Fitting a nanobody to a DUF3237 family protein

A surface that mixes proline and methionine with charged side chains and glycine-rich loops poses a chemical problem: a binder must cover the nonpolar parts without leaving buried polar groups unpaired. The target here, a DUF3237 family protein from Burkholderiales, presented such a site to a nanobody. All structures and binding effects below came from computation, not experiment.

Target sequence: MIAPNEATSPFVPVLKPAGRIEVKVAPPMMLGELAGTERRLISILGGSVEVAGRVGQILPGGSDLQEVRADGTISLTARYAADFGDAGKLLIENTGLRREKRAGDDSRPEGGTPDGGPYFRGVLHFSAPPGALHWLNDSIFVSSGVREGGTVYLDIHQVC

Starting nanobody: QVQLVESGGGLVQAGGSLRLSCAASGFTTNKYDMYWYRQAPGKEREWVAAIDMEDGSTEYADSVKGRFTISRDNAKNTVYLQMNSLKPEDTAVYYCYVILYRDYWGQGTQVTVSA

The predicted pose of the binder on its target:
Amino acid sequence: MIAPNEATSPFVPVLKPAGRIEVKVAPPMMLGELAGTERRLISILGGSVEVAGRVGQILPGGSDLQEVRADGTISLTARYAADFGDAGKLLIENTGLRREKRAGDDSRPEGGTPDGGPYFRGVLHFSAPPGALHWLNDSIFVSSGVREGGTVYLDIHQVC
Amino acid sequence: QVQLVESGGGLVQAGGSLRLSCAASGFTTNKYDMYWYRQAPGKEREWVAAIDMEDGSTEYADSVKGRFTISRDNAKNTVYLQMNSLKPEDTAVYYCYVILYRDYWGQGTQVTVSA
Repeated sequence: MIAPNEATSPFVPVLKPAGRIEVKVAPPMMLGELAGTERRLISILGGSVEVAGRVGQILPGGSDLQEVRADGTISLTARYAADFGDAGKLLIENTGLRREKRAGDDSRPEGGTPDGGPYFRGVLHFSAPPGALHWLNDSIFVSSGVREGGTVYLDIHQVC
Repeated sequence: QVQLVESGGGLVQAGGSLRLSCAASGFTTNKYDMYWYRQAPGKEREWVAAIDMEDGSTEYADSVKGRFTISRDNAKNTVYLQMNSLKPEDTAVYYCYVILYRDYWGQGTQVTVSA
């Protein structure tokens, strides 16, 4: 009785749409190479977060710390905050990868890499105050992204 | 294939001017930011200027504000860097740079400013 429905498994999470983020970023600051890995810092300048039917404004002062591997794969760790006015301020952490697309990656335009762009995925954690945003504390989220110019666009899904 | 080719570098006396060009191919530039970076001997690459190829807005590092001007010609897929009032501290290899699905750098062009 482990799998009464073969299409379901207790180990396959359900993903629900949760919102979108637009992150405006500065040009990368190059921090130098360590053992074949380029290190760099990208300042976060602003943008918007749409989640829980609300829109917040990304505050300055966040950053994306990146390492570029010899094969061009980028590991990233972004931390920033957004101001939702009366709903309070949200902390956002996104840890992810950006690399060349390969066979088997999802290529759907709305949630993935349009026009055959890179694999760009992350794991999001939120820290939210009490009230309308509080439920964000209780889930892990994933992102699918694309970068166009100085803006990173993220579609966010809740891991249920 | 994506390629960035810089040109226009050379030797110039302090107070002089140079104009760098970056010819882009293998993508359409009008949707992306394009950048100039430079690298002095023994130092890391540092950002110099940026231009949003779509709306033409520009940004500059504090060290070059008022002296350097970045511009574009989308019909030619080309970005320019006009460098005026050059100082010995501006001596570096200048690189064109764009972020698409991965990072692309040009080969660089040497700028040497003599006292």

Residues are numbered sequentially along each chain, not by an antibody scheme. In the starting design, the first lead, binder Y35, Y37, W47, Y97, I99 and W105 surrounded target P27, P28 and M30. Binder Y35 also hydrogen-bonded to target R147, while D103 in the binder's CDR3 loop formed salt bridges with target R40 and R98.

Trial 1. R102→E ranked worse than the starting design. This CDR3 arginine had no lasting contact with the target, and the mutant could not be placed reliably. The reversed charge may have been repelled by nearby target E100, but the contacts did not establish a cause.

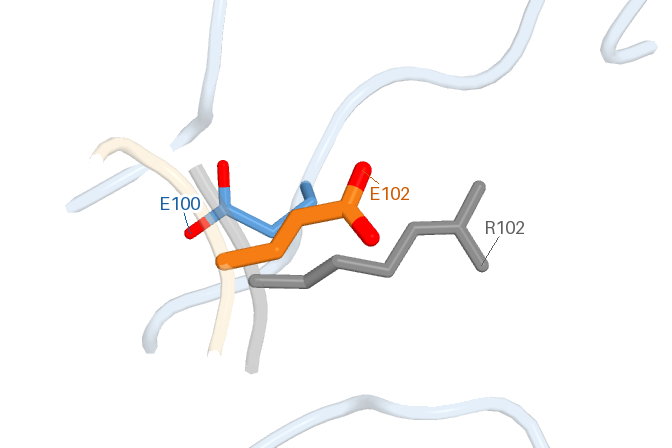
R102→E near target E100, with the old side chain gray, the new one orange and the target blue. Throughout, dashed lines are the polar contacts of just the one model drawn; the text goes by what most predictions agree on, which may be fewer bonds.

Trial 2. Y97→R + I99→Y + Y101→S gave a far poorer predicted binder. The original CDR3 residues had rested against target P28, R147, E100, G117 and P118. Changing their size and polarity together plausibly spoiled that fit, though no dependable bound model emerged and no single mutation could be blamed.

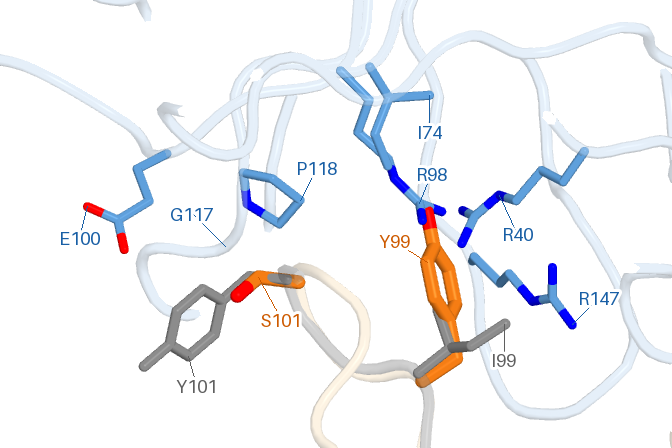
I99→Y + Y101→S, laid onto the earlier design's pose, with target residues including E100, P118 and R147.

Trial 3. Y35→E + Y97→L + R102→S ranked far worse. The mutations removed the aromatic rings covering target P27 and P28, along with the hydroxyl that bonded to target R147. Proline often stacks well against such rings, so poorer coverage was a possible cause, but the mutant's position on the target was uncertain.

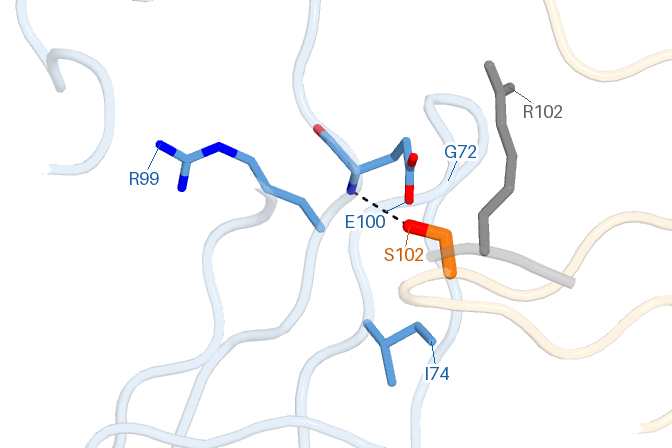
R102→S beside target G72, I74, R99 and E100.

Trial 4. Y32→W left predicted binding about the same. The CDR1 tyrosine had only grazed target G149, whereas the larger tryptophan lay against target E148, and binder L100 gained a backbone hydrogen bond to target R98. The added contacts brought no clear benefit, and the starting design remained the current lead.

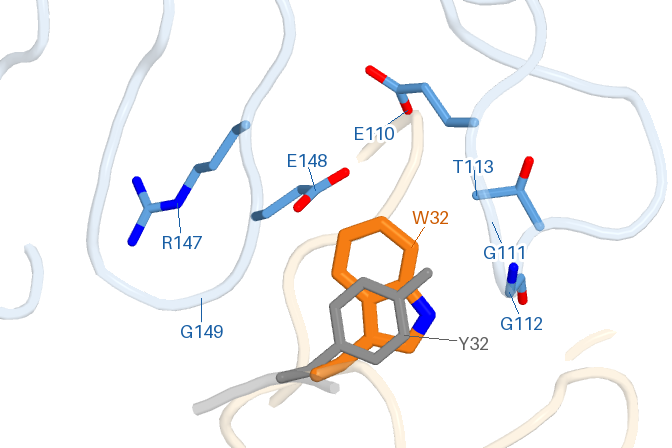
Y32→W with target residues including R147, E148 and G149.

Trial 5. Y35→W + R102→D + D103→E was predicted to impair binding severely. It enlarged the ring on target P27, reversed a CDR3 charge and lengthened the acid paired with target R40 and R98. Salt bridges depend on reach as well as charge, but without a trustworthy model of this complex the cause stayed unresolved.

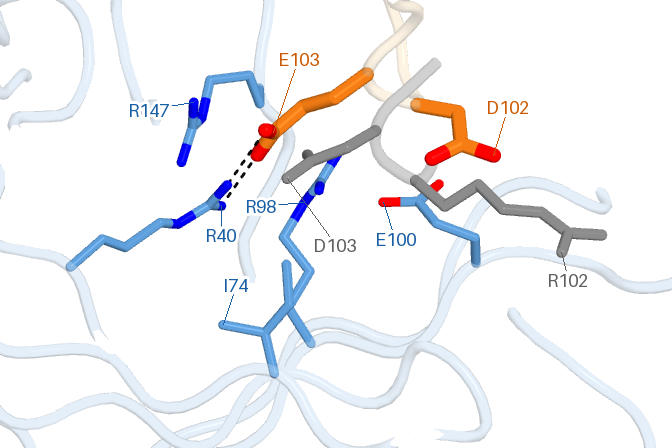
R102→D + D103→E among target R40, I74, R98, E100 and R147.

Trial 6. Y97→F + L100→E ranked far better and became the current lead. Binder Y97 had leaned on target P28, while F97 settled against target M30, a good partner for a nonpolar ring. Binder L100 had made no steady contact, and its glutamate replacement just brushed target R98, perhaps adding some charge attraction. Either mutation, or both, could have produced the gain.

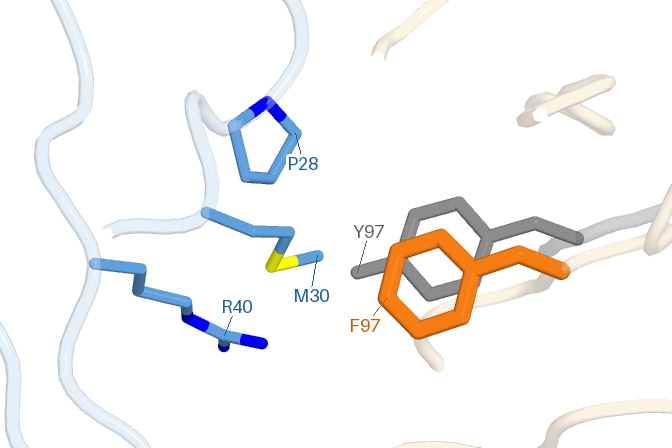
Y97→F with target P28, M30 and R40.

Trial 7. Y35→W + E59→Y was a far poorer predicted binder than the new lead. Binder W35 still covered target P27 and P28 but lost the hydrogen bond to R147. In CDR2, binder E59 had lightly touched target P27, and Y59 found no regular partner. Tryptophan's bulk may have fitted badly, although the two mutations were not separated.

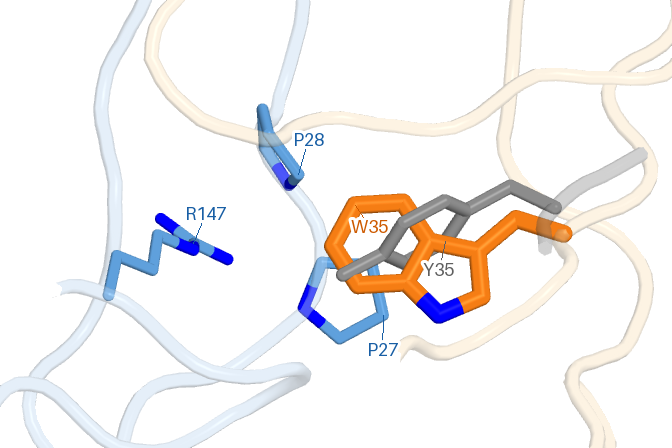
Y35→W with target P27, P28 and R147.

Trial 8. D33→R was predicted to improve binding and was carried forward. The CDR1 aspartate had contacted target G149 and hydrogen-bonded to the backbone of G150. Arginine gave up that bond and lay against both glycines. Glycine leaves the main chain accessible, so a long side chain may have covered this loop better.

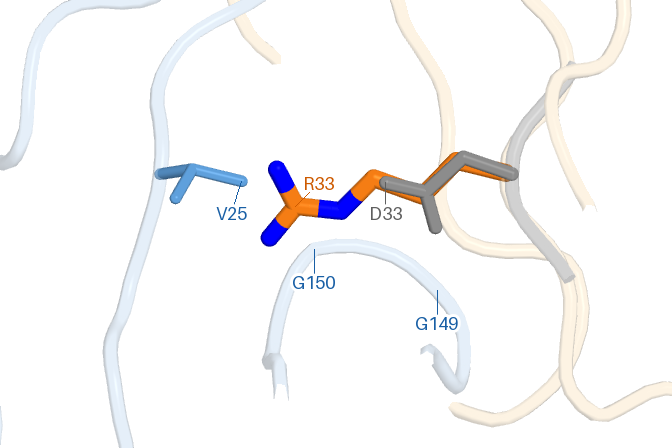
D33→R beside target V25, G149 and G150.

Trial 9. R33→K + D103→R ranked far worse, and no convincing bound arrangement was found. Binder R33 had covered target G149 and G150, while binder D103 had paired with target R40 despite the like charge of target E38 nearby. Turning that salt bridge into a meeting of arginines was a likely penalty, though the lysine may also have contributed.

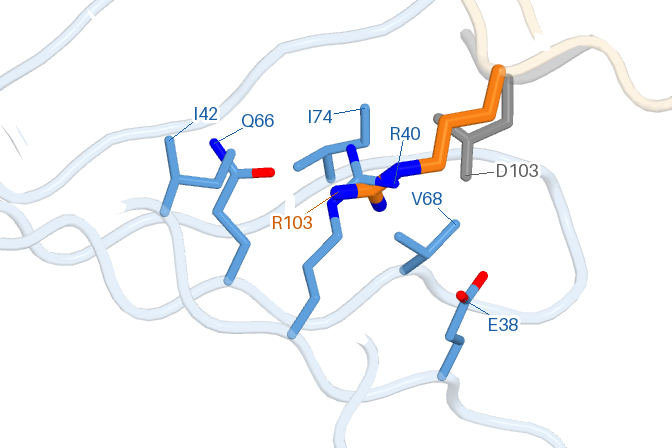
D103→R, laid onto the earlier design's pose, with target residues including E38 and R40.

Trial 10. F97→T greatly impaired predicted binding. Phenylalanine had pressed against target M30, whereas the small, polar threonine held no contact. Binder R33 also lost target G150, and a new backbone hydrogen bond from binder I99 to target R98 did not compensate. This single mutation suggested that binder position 97 needed a large side chain to reach the nonpolar patch.

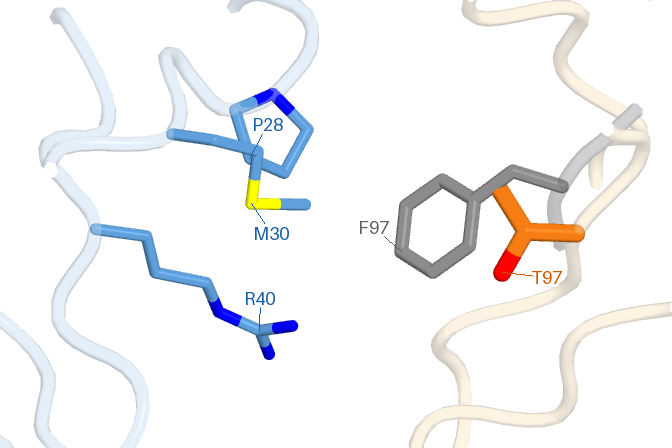
F97→T with target P28, M30 and R40.

Trial 11. Y101→I ranked level with the current lead and was not adopted. Isoleucine met target E100 and P118 just as tyrosine had, implying that a branched aliphatic side chain could stand in for the ring at this CDR3 position.

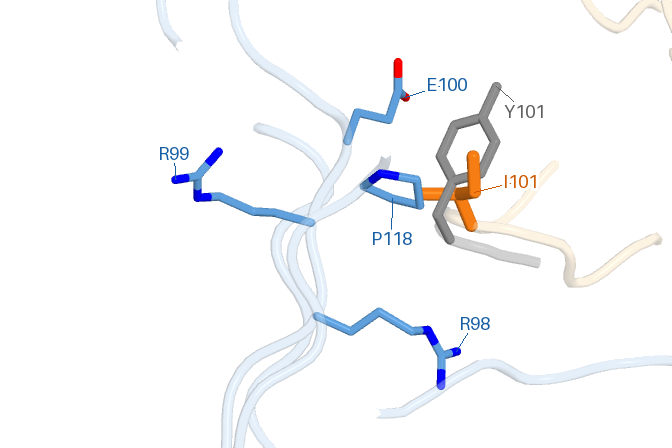
Y101→I among target R98, R99, E100 and P118.

Trial 12. K31→H + Y35→D + R102→F produced a far poorer predicted binder. Binder H31 touched target E148 in place of a backbone hydrogen bond to G149. Binder D35 scarcely reached target P27 and lost P28 and R147. Binder F102 spread over target G72, R99 and E100 but gave up the salt bridge to that glutamate. Despite some gains elsewhere in CDR3, uncovering the prolines may have been costly, though its share could not be isolated.

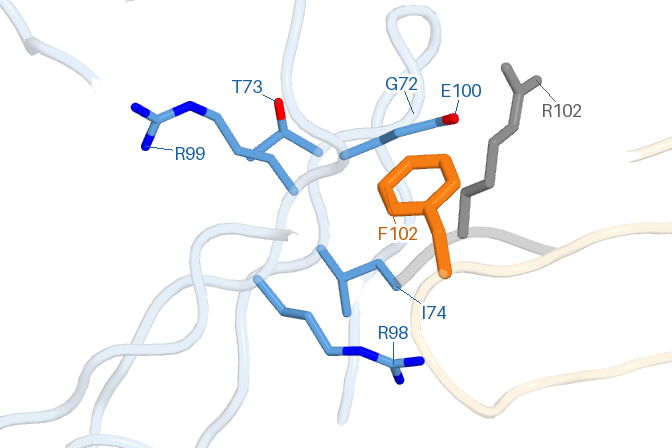
R102→F with target residues including G72, R99 and E100.

Trial 13. M34→I + I99→N + Y101→I ranked better, and all three mutations entered the current lead. Binder position 34 stayed out of contact. Binder N99 kept isoleucine's contact with target R147 and added a hydrogen bond to it, while N99 and I101 both formed backbone hydrogen bonds to target R98. Binder E100 now engaged target R147 and E148, although binder R102 lost its salt bridge to target E100. Since Y101→I alone had been neutral, the gain probably involved the other mutations, with asparagine's polar amide a plausible contributor.

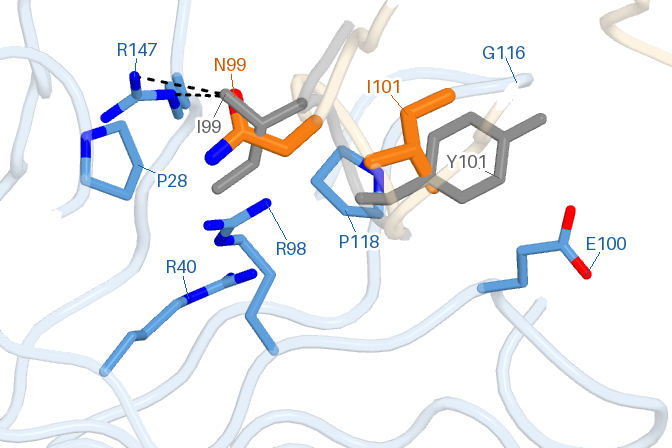
I99→N + Y101→I with target residues including R98, E100, P118 and R147.

Trial 14. Y32→H + D103→S + Y104→F was predicted to weaken binding sharply. Binder position 32 still only skimmed target G149. Binder S103 reduced the salt bridge with target R40 to a hydrogen bond, and F104 lacked the hydroxyl that had bonded to target E100. Binder N99 also shifted its hydrogen bonding from target R147 to R40 and R98. Weaker polar anchoring of CDR3 was a reasonable explanation for the combined loss.

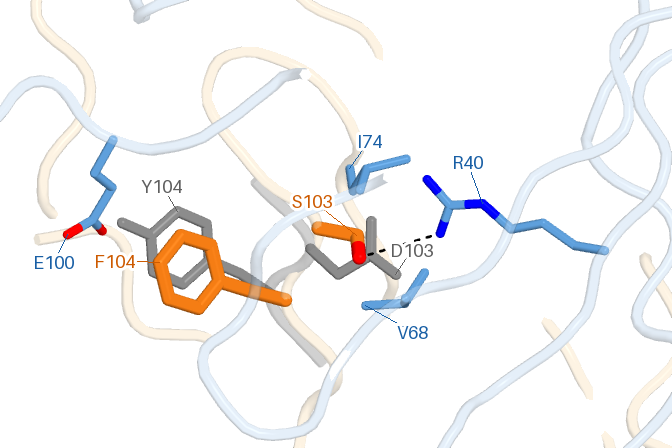
D103→S + Y104→F with target R40, V68, I74 and E100.

Trial 15. I101→L ranked worse. Leucine retained target P118 but lost the contact with target E100 and the backbone hydrogen bond to target R98. The two side chains are isomers, and tyrosine had also served here, so the difference probably lay in shape and fit more than in hydrophobicity.

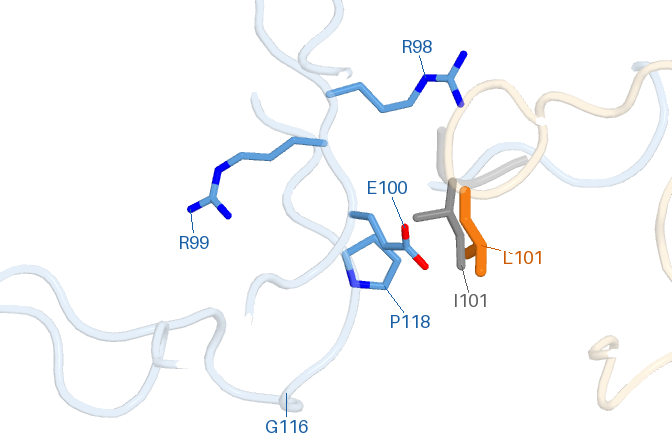
I101→L among target R98, R99, E100, G116 and P118.

Trial 16. Y35→L made little difference to predicted binding, and the current lead was kept. Leucine stayed on target P27 but lost P28 and the hydrogen bond to R147, while binder R33 moved close to that like-charged arginine. Neither the ring nor its hydroxyl appeared essential in this background, a reason not to blame the earlier losses on that hydrogen bond alone.

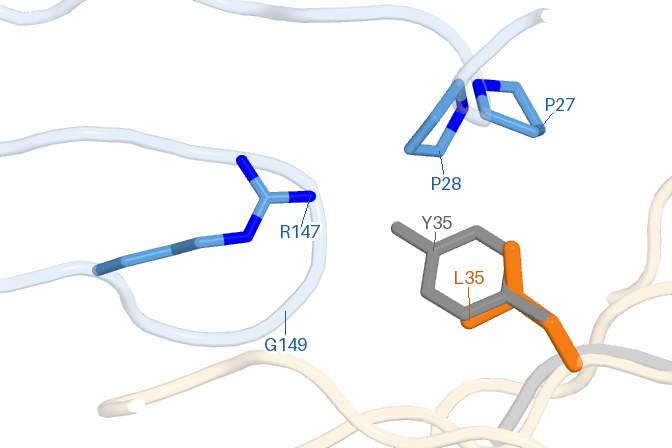
Y35→L with target P27, P28, R147 and G149.

The best design overall came from trial 13 and carried D33→R + M34→I + Y97→F + I99→N + L100→E + Y101→I. It ranked far better than the start, and its interface was predicted with confidence.

Final nanobody: QVQLVESGGGLVQAGGSLRLSCAASGFTTNKYRIYWYRQAPGKEREWVAAIDMEDGSTEYADSVKGRFTISRDNAKNTVYLQMNSLKPEDTAVYYCFVNEIRDYWGQGTQVTVSA

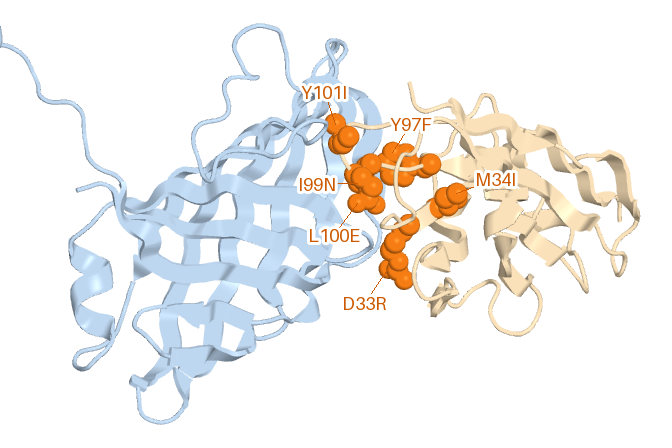
The whole final complex, with the target pale blue, the binder pale orange and side chains that differ from the start as orange spheres.

The predictions favored nonpolar cover for target P27, P28 and M30, supplied by binder F97 and Y35 together with framework Y37, W47 and W105, which were never varied. Binder position 97 did best with phenylalanine, position 35 accepted tyrosine or leucine, and arginine was preferred to aspartate at position 33 beside the target's glycine loop.

On the polar side, the favored CDR3 placed N99 against target R98 and R147, E100 against the backbone of target E148 and G149, D103 against target R40, and Y104 against target E100, although these residues were tested only in combinations. Isoleucine or tyrosine at binder position 101 suited target P118. Single mutations argued against threonine at binder position 97, leucine at 101 and glutamate at 102. Combined mutations suggested, less firmly, avoiding tryptophan or an acid at 35 and keeping the aspartate at 103.